Target: flagellar protein FliT from *Aneurinibacillus aneurinilyticus*, whose sequence here may be one domain of the protein: MNDHVDKKQLLLSMKEETSAQLHAVHAENVDEFLHRVEKCERITKLIDQLDSMGNKSEPAEEKEIKHIIKDILELREQITPLLEPLREKLRQRSVIERKQTIIHQGYGEEDTYHPSIFFDKKN

Starting nanobody: QVQLQESGGGLVQPGGSLRLSCAASGDISSIRAVGWYRQAPGHQRELVAVKLRLNYDKYTESVKGRFTISRDNARKMVYLQMNSLKPEDTAVYYCNASPDMFFGGPLDGGNYWGQGTQVTVSS

The predicted pose of the binder on its target:
């Protein structure tokens, strides 16, 4: 039996994973940070599916949902300035992984990891 | 994939109004959040307004009640209505669009930026 998918619960999970991202950034733990980002991406897709089905949150939940969104944004604000030291580690890690993939596969077809994802160009 | 072009900047007297426009080209279906940043000479770029697909708008404190962000998906436009302008609002304003649900994910550095439009508020 399928349980009702609750947008509020998905956003609470998003808050938990975003908090874990902040802890991982403080610890400069690249593996944990990437793990938590992937979980946030999966939650995002679940929210997309819920929205595409046309389901609407109950009016009483909308106030709670807005508080959760605010908390997530505040966590994101704390993460952003801490990303710089982590970005260099991530860049170096992806270079190493690319070299290891090439060695193992000879001149293998494709590398699924793209370092440019972490180094957004601002202008 | 997505390109952004701002317009609507200019010179205006204190107390005046401007409406900034941001035209998007390409496939905007993956865009989950839009926003406006500004940068004054000698200052860091700062967030002005964010509109999430989650029906949540956020404004920096100095513009609350004066600025309004809106989005028109059919016309592929993002707007910033700026009322009661002050000299402190003088800056280059940048439109930003993000596939991230909470505006600017750390792994998904694929935010799209416009080139900026100058707003000058002086008597």

Every structure and every verdict on binding below is computed; none has been tested in the laboratory.

## Tyr56 to Gln with Asp100 to Ile

Residues are counted sequentially along each chain. In the starting design, which is the first baseline, the binder's Tyr56 in CDR2 lies against the target's Lys66, Ile69, Lys70 and Leu73. Asp100, in CDR3, forms a salt bridge with the target's Arg76. This variant replaces both.

It is expected to be a much weaker binder, so the baseline stays as it is. The model finds no dependable placement for the variant, so no new contacts can be read. Gln lacks tyrosine's aromatic ring and Ile cannot pair with Arg76, so either loss may contribute; the pair does not show which matters more.

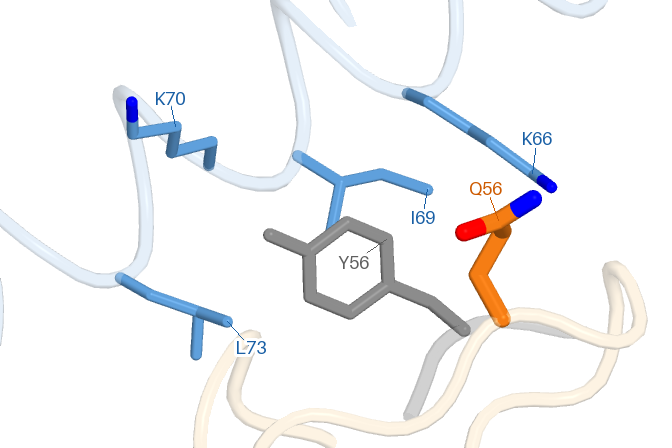
Close-up of Tyr56 to Gln, the variant laid onto the earlier design's pose, with the old side chain in gray, the new one in orange and the target's Lys66, Ile69, Lys70 and Leu73 in blue. Each close-up shows one of several predicted models, with close polar atoms joined by dashes; a bond that most other predictions lack is treated as absent in the text.

## Met101 to Leu

Met101 sits in CDR3 and rests against the target's Thr44 and Ile47. The replacement is another hydrophobic side chain, branched rather than straight.

This variant is expected to be a stronger binder and becomes the new baseline. Leu101 keeps the same neighbors, Thr44 and Ile47. The listed contacts therefore do not explain the gain, though they do show that leucine suits this partly greasy spot.

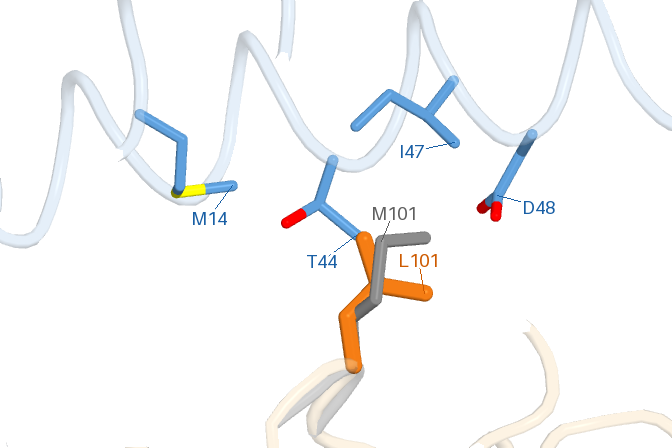
Close-up of Met101 to Leu, with the target's Met14, Thr44, Ile47 and Asp48.

## Pro99 to Gln with Pro106 to Leu

Both replacements are in CDR3. Pro99 has no steady contact with the target, while Pro106 touches the target's Phe33.

Together they give a variant expected to be a stronger binder, and it is carried forward as the baseline. The pose shifts. Leu106 still meets Phe33 and now also reaches the target's Arg76 and Leu83, while the backbone of the binder's Phe103 gains a hydrogen bond to Arg76. Gln99 still makes no steady contact. The wider hydrophobic contact of Leu106 is a plausible source of the gain, but the two replacements are not separated.

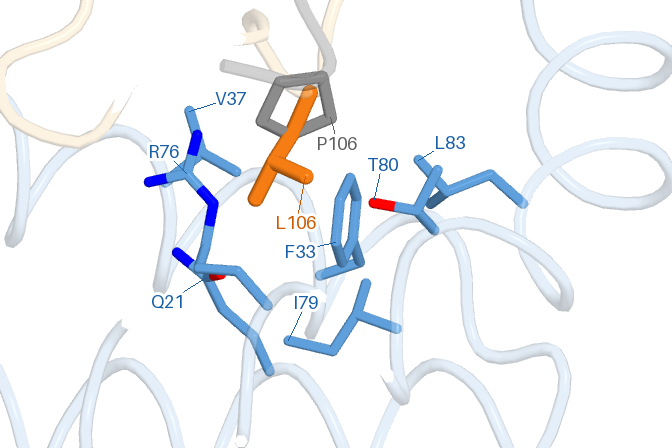
Close-up of Pro106 to Leu, with the target's Gln21, Phe33, Val37, Arg76, Ile79, Thr80 and Leu83.

## Leu101 to Trp with Asn111 to Ile

Leu101, now part of the baseline, lies against the target's Thr44 and Ile47. Asn111, further along CDR3, has no steady target contact. One replacement brings in a large aromatic side chain, the other swaps a polar side chain for a hydrophobic one.

The variant is expected to be a far weaker binder, and the baseline is unchanged. Its modelled position on the target is too uncertain for contacts to be assigned. Tryptophan may be too bulky for the space that leucine fills, but the replacement at 111 could also be responsible.

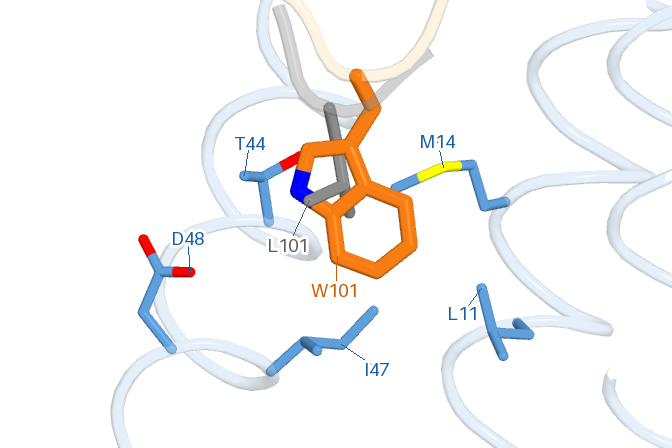
Close-up of Leu101 to Trp, with the target's Leu11, Met14, Thr44, Ile47 and Asp48.

## Leu52 to Phe with Asp100 to Asn

Leu52, in CDR2, makes only slight contact with the target's Ile69 and Leu73. Asp100 holds its salt bridge with the target's Arg76. Here Leu52 gains an aromatic ring, and Asp100 becomes its uncharged relative of similar size.

A large predicted loss follows: this is expected to be a much weaker binder than the baseline, which is kept. No trustworthy pose emerges. Asparagine cannot supply the negative charge that faces Arg76, which may account for some of the loss, but the effect of Phe52 cannot be told apart from it here.

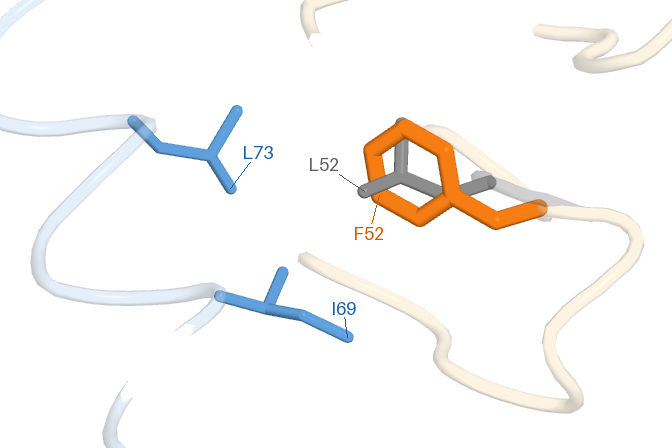
Close-up of Leu52 to Phe, with the target's Ile69 and Leu73.

## Asp100 to Asn

This variant makes the Asp100 replacement alone. The baseline residue is the CDR3 aspartate in a salt bridge with the target's Arg76.

On its own, the replacement is still expected to yield a much weaker binder, and the baseline stands. Asn100 has no lasting contact with the target. Since the two side chains are close in size, the missing negative charge is the likely reason.

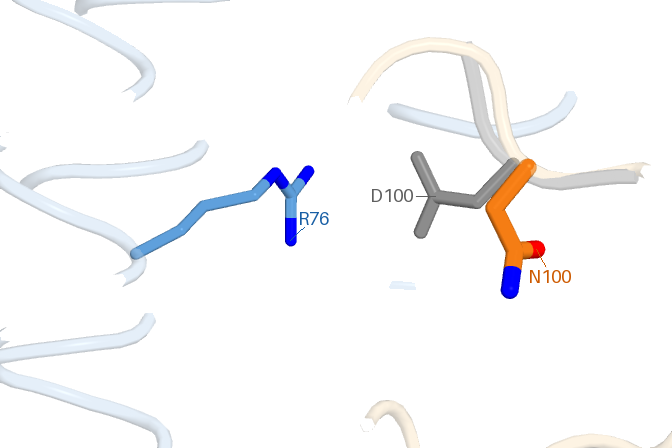
Close-up of Asp100 to Asn, with the target's Arg76.

## Leu52 to Val

Leu52 is replaced by itself this time, with a shorter hydrophobic side chain. In the baseline it only grazes the target's Ile69 and Leu73.

Even so, the variant is expected to be a far weaker binder, and the baseline does not change. Val52 loses those light contacts. Elsewhere the binder's Arg53 gains a salt bridge with the target's Asp51, and Leu106 comes to rest on Ile79, yet neither rescues the prediction. Valine's smaller size may cost some reach, but the contacts do not explain so large a drop.

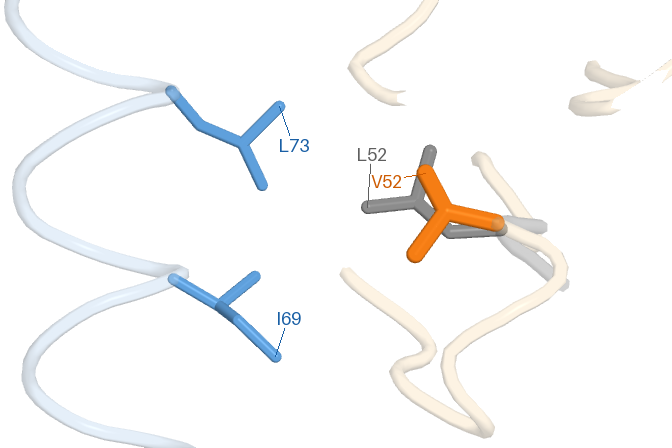
Close-up of Leu52 to Val, with the target's Ile69 and Leu73.

## Asn111 to Asp

Asn111, in CDR3, has no steady contact with the target. The replacement keeps its size roughly the same and adds a negative charge.

The variant is expected to bind about as well as the baseline, which remains in place. Asp111 makes no steady contact either. Around it, the binder's Phe102 gains contact with the target's Arg76 and Leu106 with Ile79, while the Phe103 backbone loses its hydrogen bond to Arg76. These changes may offset one another.

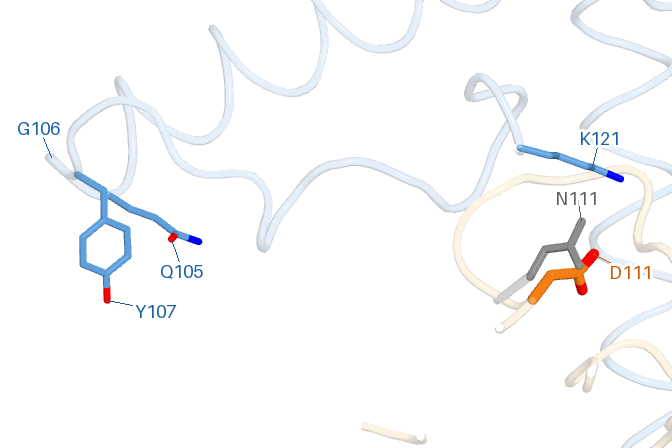
Close-up of Asn111 to Asp, with the target's Gln105, Gly106, Tyr107 and Lys121.

## Gly110 to Arg

Gly110 is a CDR3 residue without a side chain or any steady target contact. Arginine gives it a long, positively charged one.

No real change in binding is expected, and the baseline is retained. Arg110 does form a salt bridge with the target's Glu41, and the binder's Phe102 gains contact with Arg76. An added charge pair evidently need not improve the prediction; the contacts do not say why this one brings no benefit.

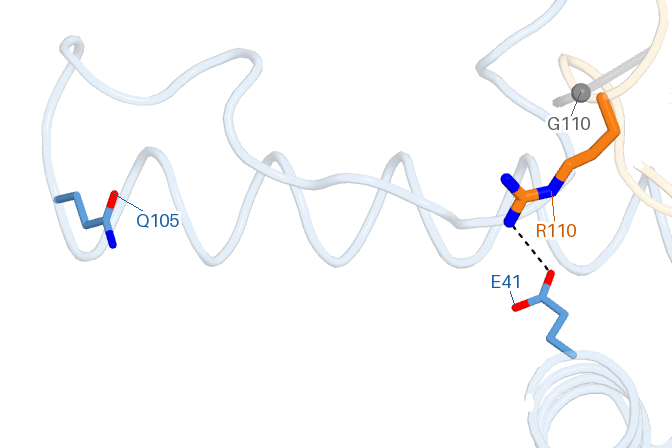
Close-up of Gly110 to Arg, with the target's Glu41 and Gln105.

## Leu54 to Gly with Gly104 to Asp

Leu54, in CDR2, lies against the target's Ile69. Gly104, in CDR3, lightly meets the target's Arg76. The variant strips the side chain from the former and adds an acidic one to the latter.

It is expected to be a much weaker binder, leaving the baseline as before. The modelled complex is too unsure to yield contacts. Glycine cannot replace leucine's hydrophobic contact with Ile69, a likely cost, but the share due to Asp104 is unknown.

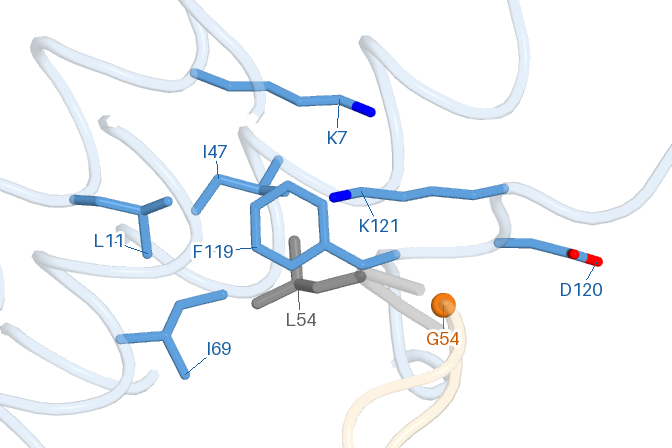
Close-up of Leu54 to Gly, with the target's Lys7, Leu11, Ile47, Ile69, Phe119, Asp120 and Lys121.

## Gly104 to Phe

Gly104 is replaced alone here, by a large aromatic residue. In the baseline it has only a glancing contact with the target's Arg76.

The result is expected to be a stronger binder, and it becomes the baseline. The pose shifts, and Phe104 lies against the target's Leu73 and Glu77. Its backbone also hydrogen-bonds to Arg76, while the similar bond from the Phe103 backbone is lost. The added hydrophobic surface meeting Leu73 is a likely reason for the gain.

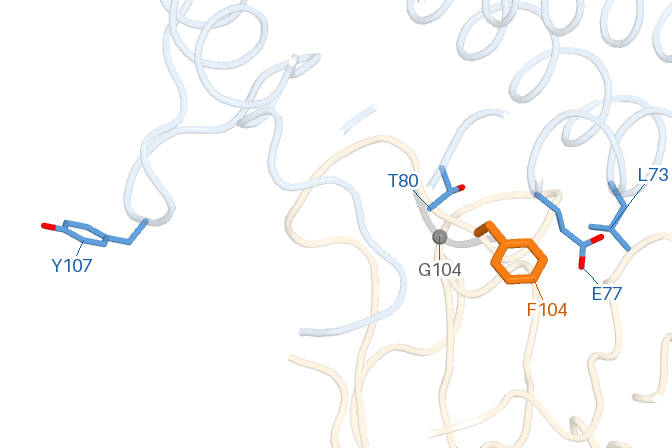
Close-up of Gly104 to Phe, with the target's Leu73, Glu77, Thr80 and Tyr107.

## Phe102 to Asp

Phe102, in CDR3, sits among the target's Met14, Ile69, Ile72 and Arg76. The replacement trades its aromatic ring for a small, negatively charged side chain.

This variant is expected to be a far weaker binder, so the baseline is kept. No reliable pose is found. A charged side chain is a poor match for the hydrophobic Met14, Ile69 and Ile72, which probably outweighs any attraction to Arg76.

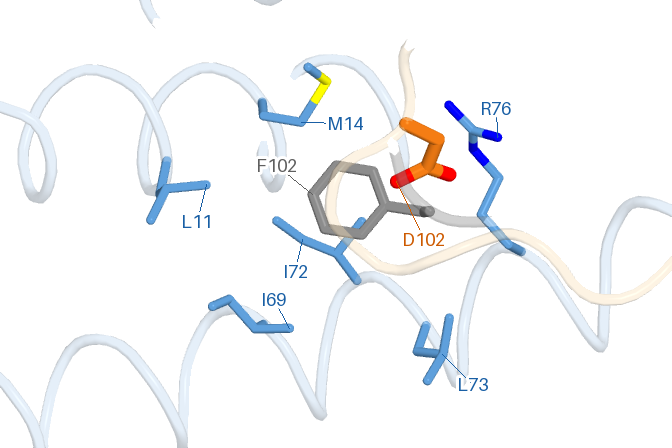
Close-up of Phe102 to Asp, the variant laid onto the earlier design's pose, with the target's Leu11, Met14, Ile69, Ile72, Leu73 and Arg76.

## Gly105 to Pro

Gly105, in CDR3, makes marginal contact with the target's Phe119. Proline replaces the most flexible residue with a rigid one.

The variant is expected to be a stronger binder and is carried forward as the baseline. The pose shifts again, and Pro105 now brushes Arg76. Several contacts disappear: the binder's Leu101 with Ile47, Phe104 with Leu73, and Leu107 with Val37. The contacts therefore do not explain the improvement; a stiffer loop is one possibility.

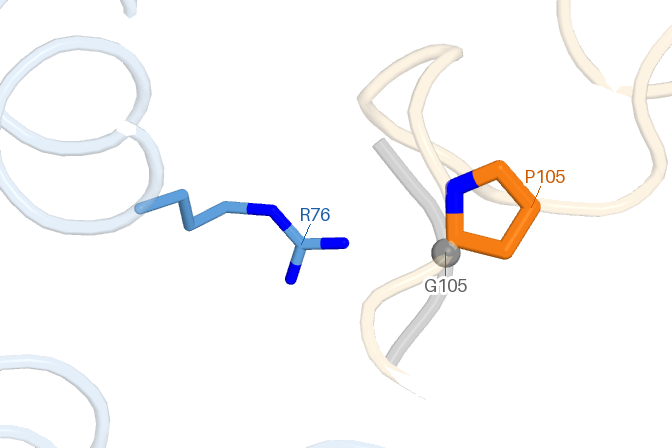
Close-up of Gly105 to Pro, with the target's Arg76.

## Ile28 to Thr

Ile28, in CDR1, has no steady contact with the target. Threonine is smaller and more polar.

Predicted binding is essentially level with the baseline, which stays. The pose shifts somewhat, but Thr28 is also without steady contact. A position that does not engage the target in either form may simply have little influence.

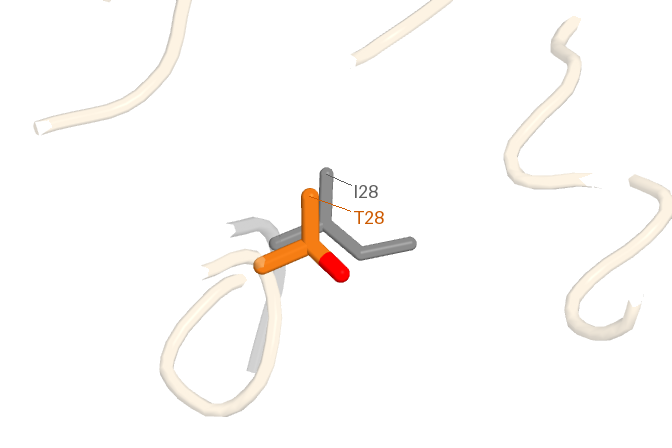
Close-up of Ile28 to Thr, where no target residue is close enough to be drawn.

## Asp108 to Pro

In the baseline, Asp108 of CDR3 forms a salt bridge with the target's Arg87. Proline cannot carry that charge.

Still, the variant is expected to perform about the same, and the baseline is not replaced. The pose shifts, and Pro108 rests against the target's Tyr107. This new contact may compensate for the lost charge pair.

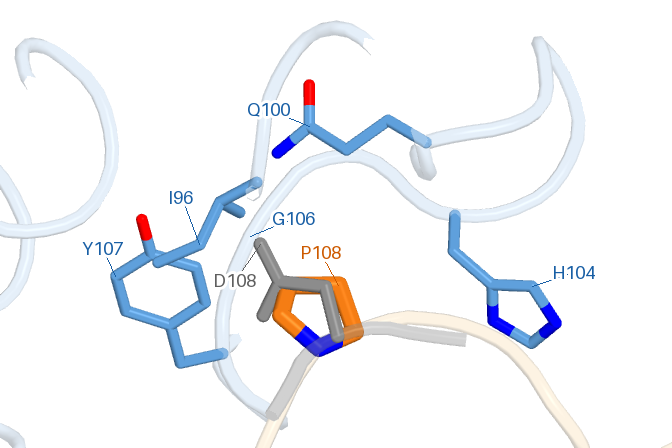
Close-up of Asp108 to Pro, the old binder laid onto the new pose, with the target's Ile96, Gln100, His104, Gly106 and Tyr107.

## The overall best

The best design is the Gly105 to Pro variant. It combines Pro99 to Gln, Met101 to Leu, Gly104 to Phe, Gly105 to Pro and Pro106 to Leu, and is expected to be a much stronger binder than the starting nanobody.

Final nanobody: QVQLQESGGGLVQPGGSLRLSCAASGDISSIRAVGWYRQAPGHQRELVAVKLRLNYDKYTESVKGRFTISRDNARKMVYLQMNSLKPEDTAVYYCNASQDLFFFPLLDGGNYWGQGTQVTVSS

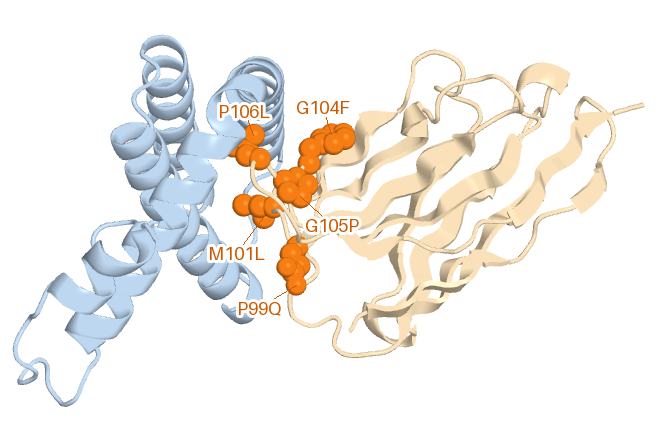
The whole final complex, with the target in pale blue, the binder in pale orange and the side chains that differ from the start as orange spheres.

## What this target wants from a binder

The predictions favor a CDR3 that pairs one well-placed negative charge with hydrophobic side chains. Position 100 needs aspartate facing the target's Arg76; asparagine alone is enough to bring a large predicted loss. Position 102 favors phenylalanine against Met14, Ile69, Ile72, Leu73 and Arg76, and aspartate should be avoided there.

Leucine is preferred to methionine at 101, beside Thr44. At 104, phenylalanine is preferred to glycine, and at 105 proline is, though for reasons the contacts leave unclear. Leucine at 106 meets Arg76, Ile79 and Leu83 in the final design, but its benefit was seen only together with Gln99. Tryptophan at 101 and aspartate at 104 appear only in poor pairs, so they are doubtful rather than excluded.

In CDR2, leucine at 52 is worth keeping, since even valine is predicted to be costly. Tyr56 and Leu54 make hydrophobic contacts around Ile69 that look worth preserving, though neither was replaced alone. Arg32 and Arg53 pair with the target's Asp48, and Lys58 with Glu77; these basic residues were never varied, so their importance is inferred from contacts only.

Positions 28, 108, 110 and 111 tolerate the single replacements tried. The results at 108 and 110 add a caution: losing or gaining a salt bridge does not by itself settle predicted binding. Here, where a charge sits matters more than how many there are.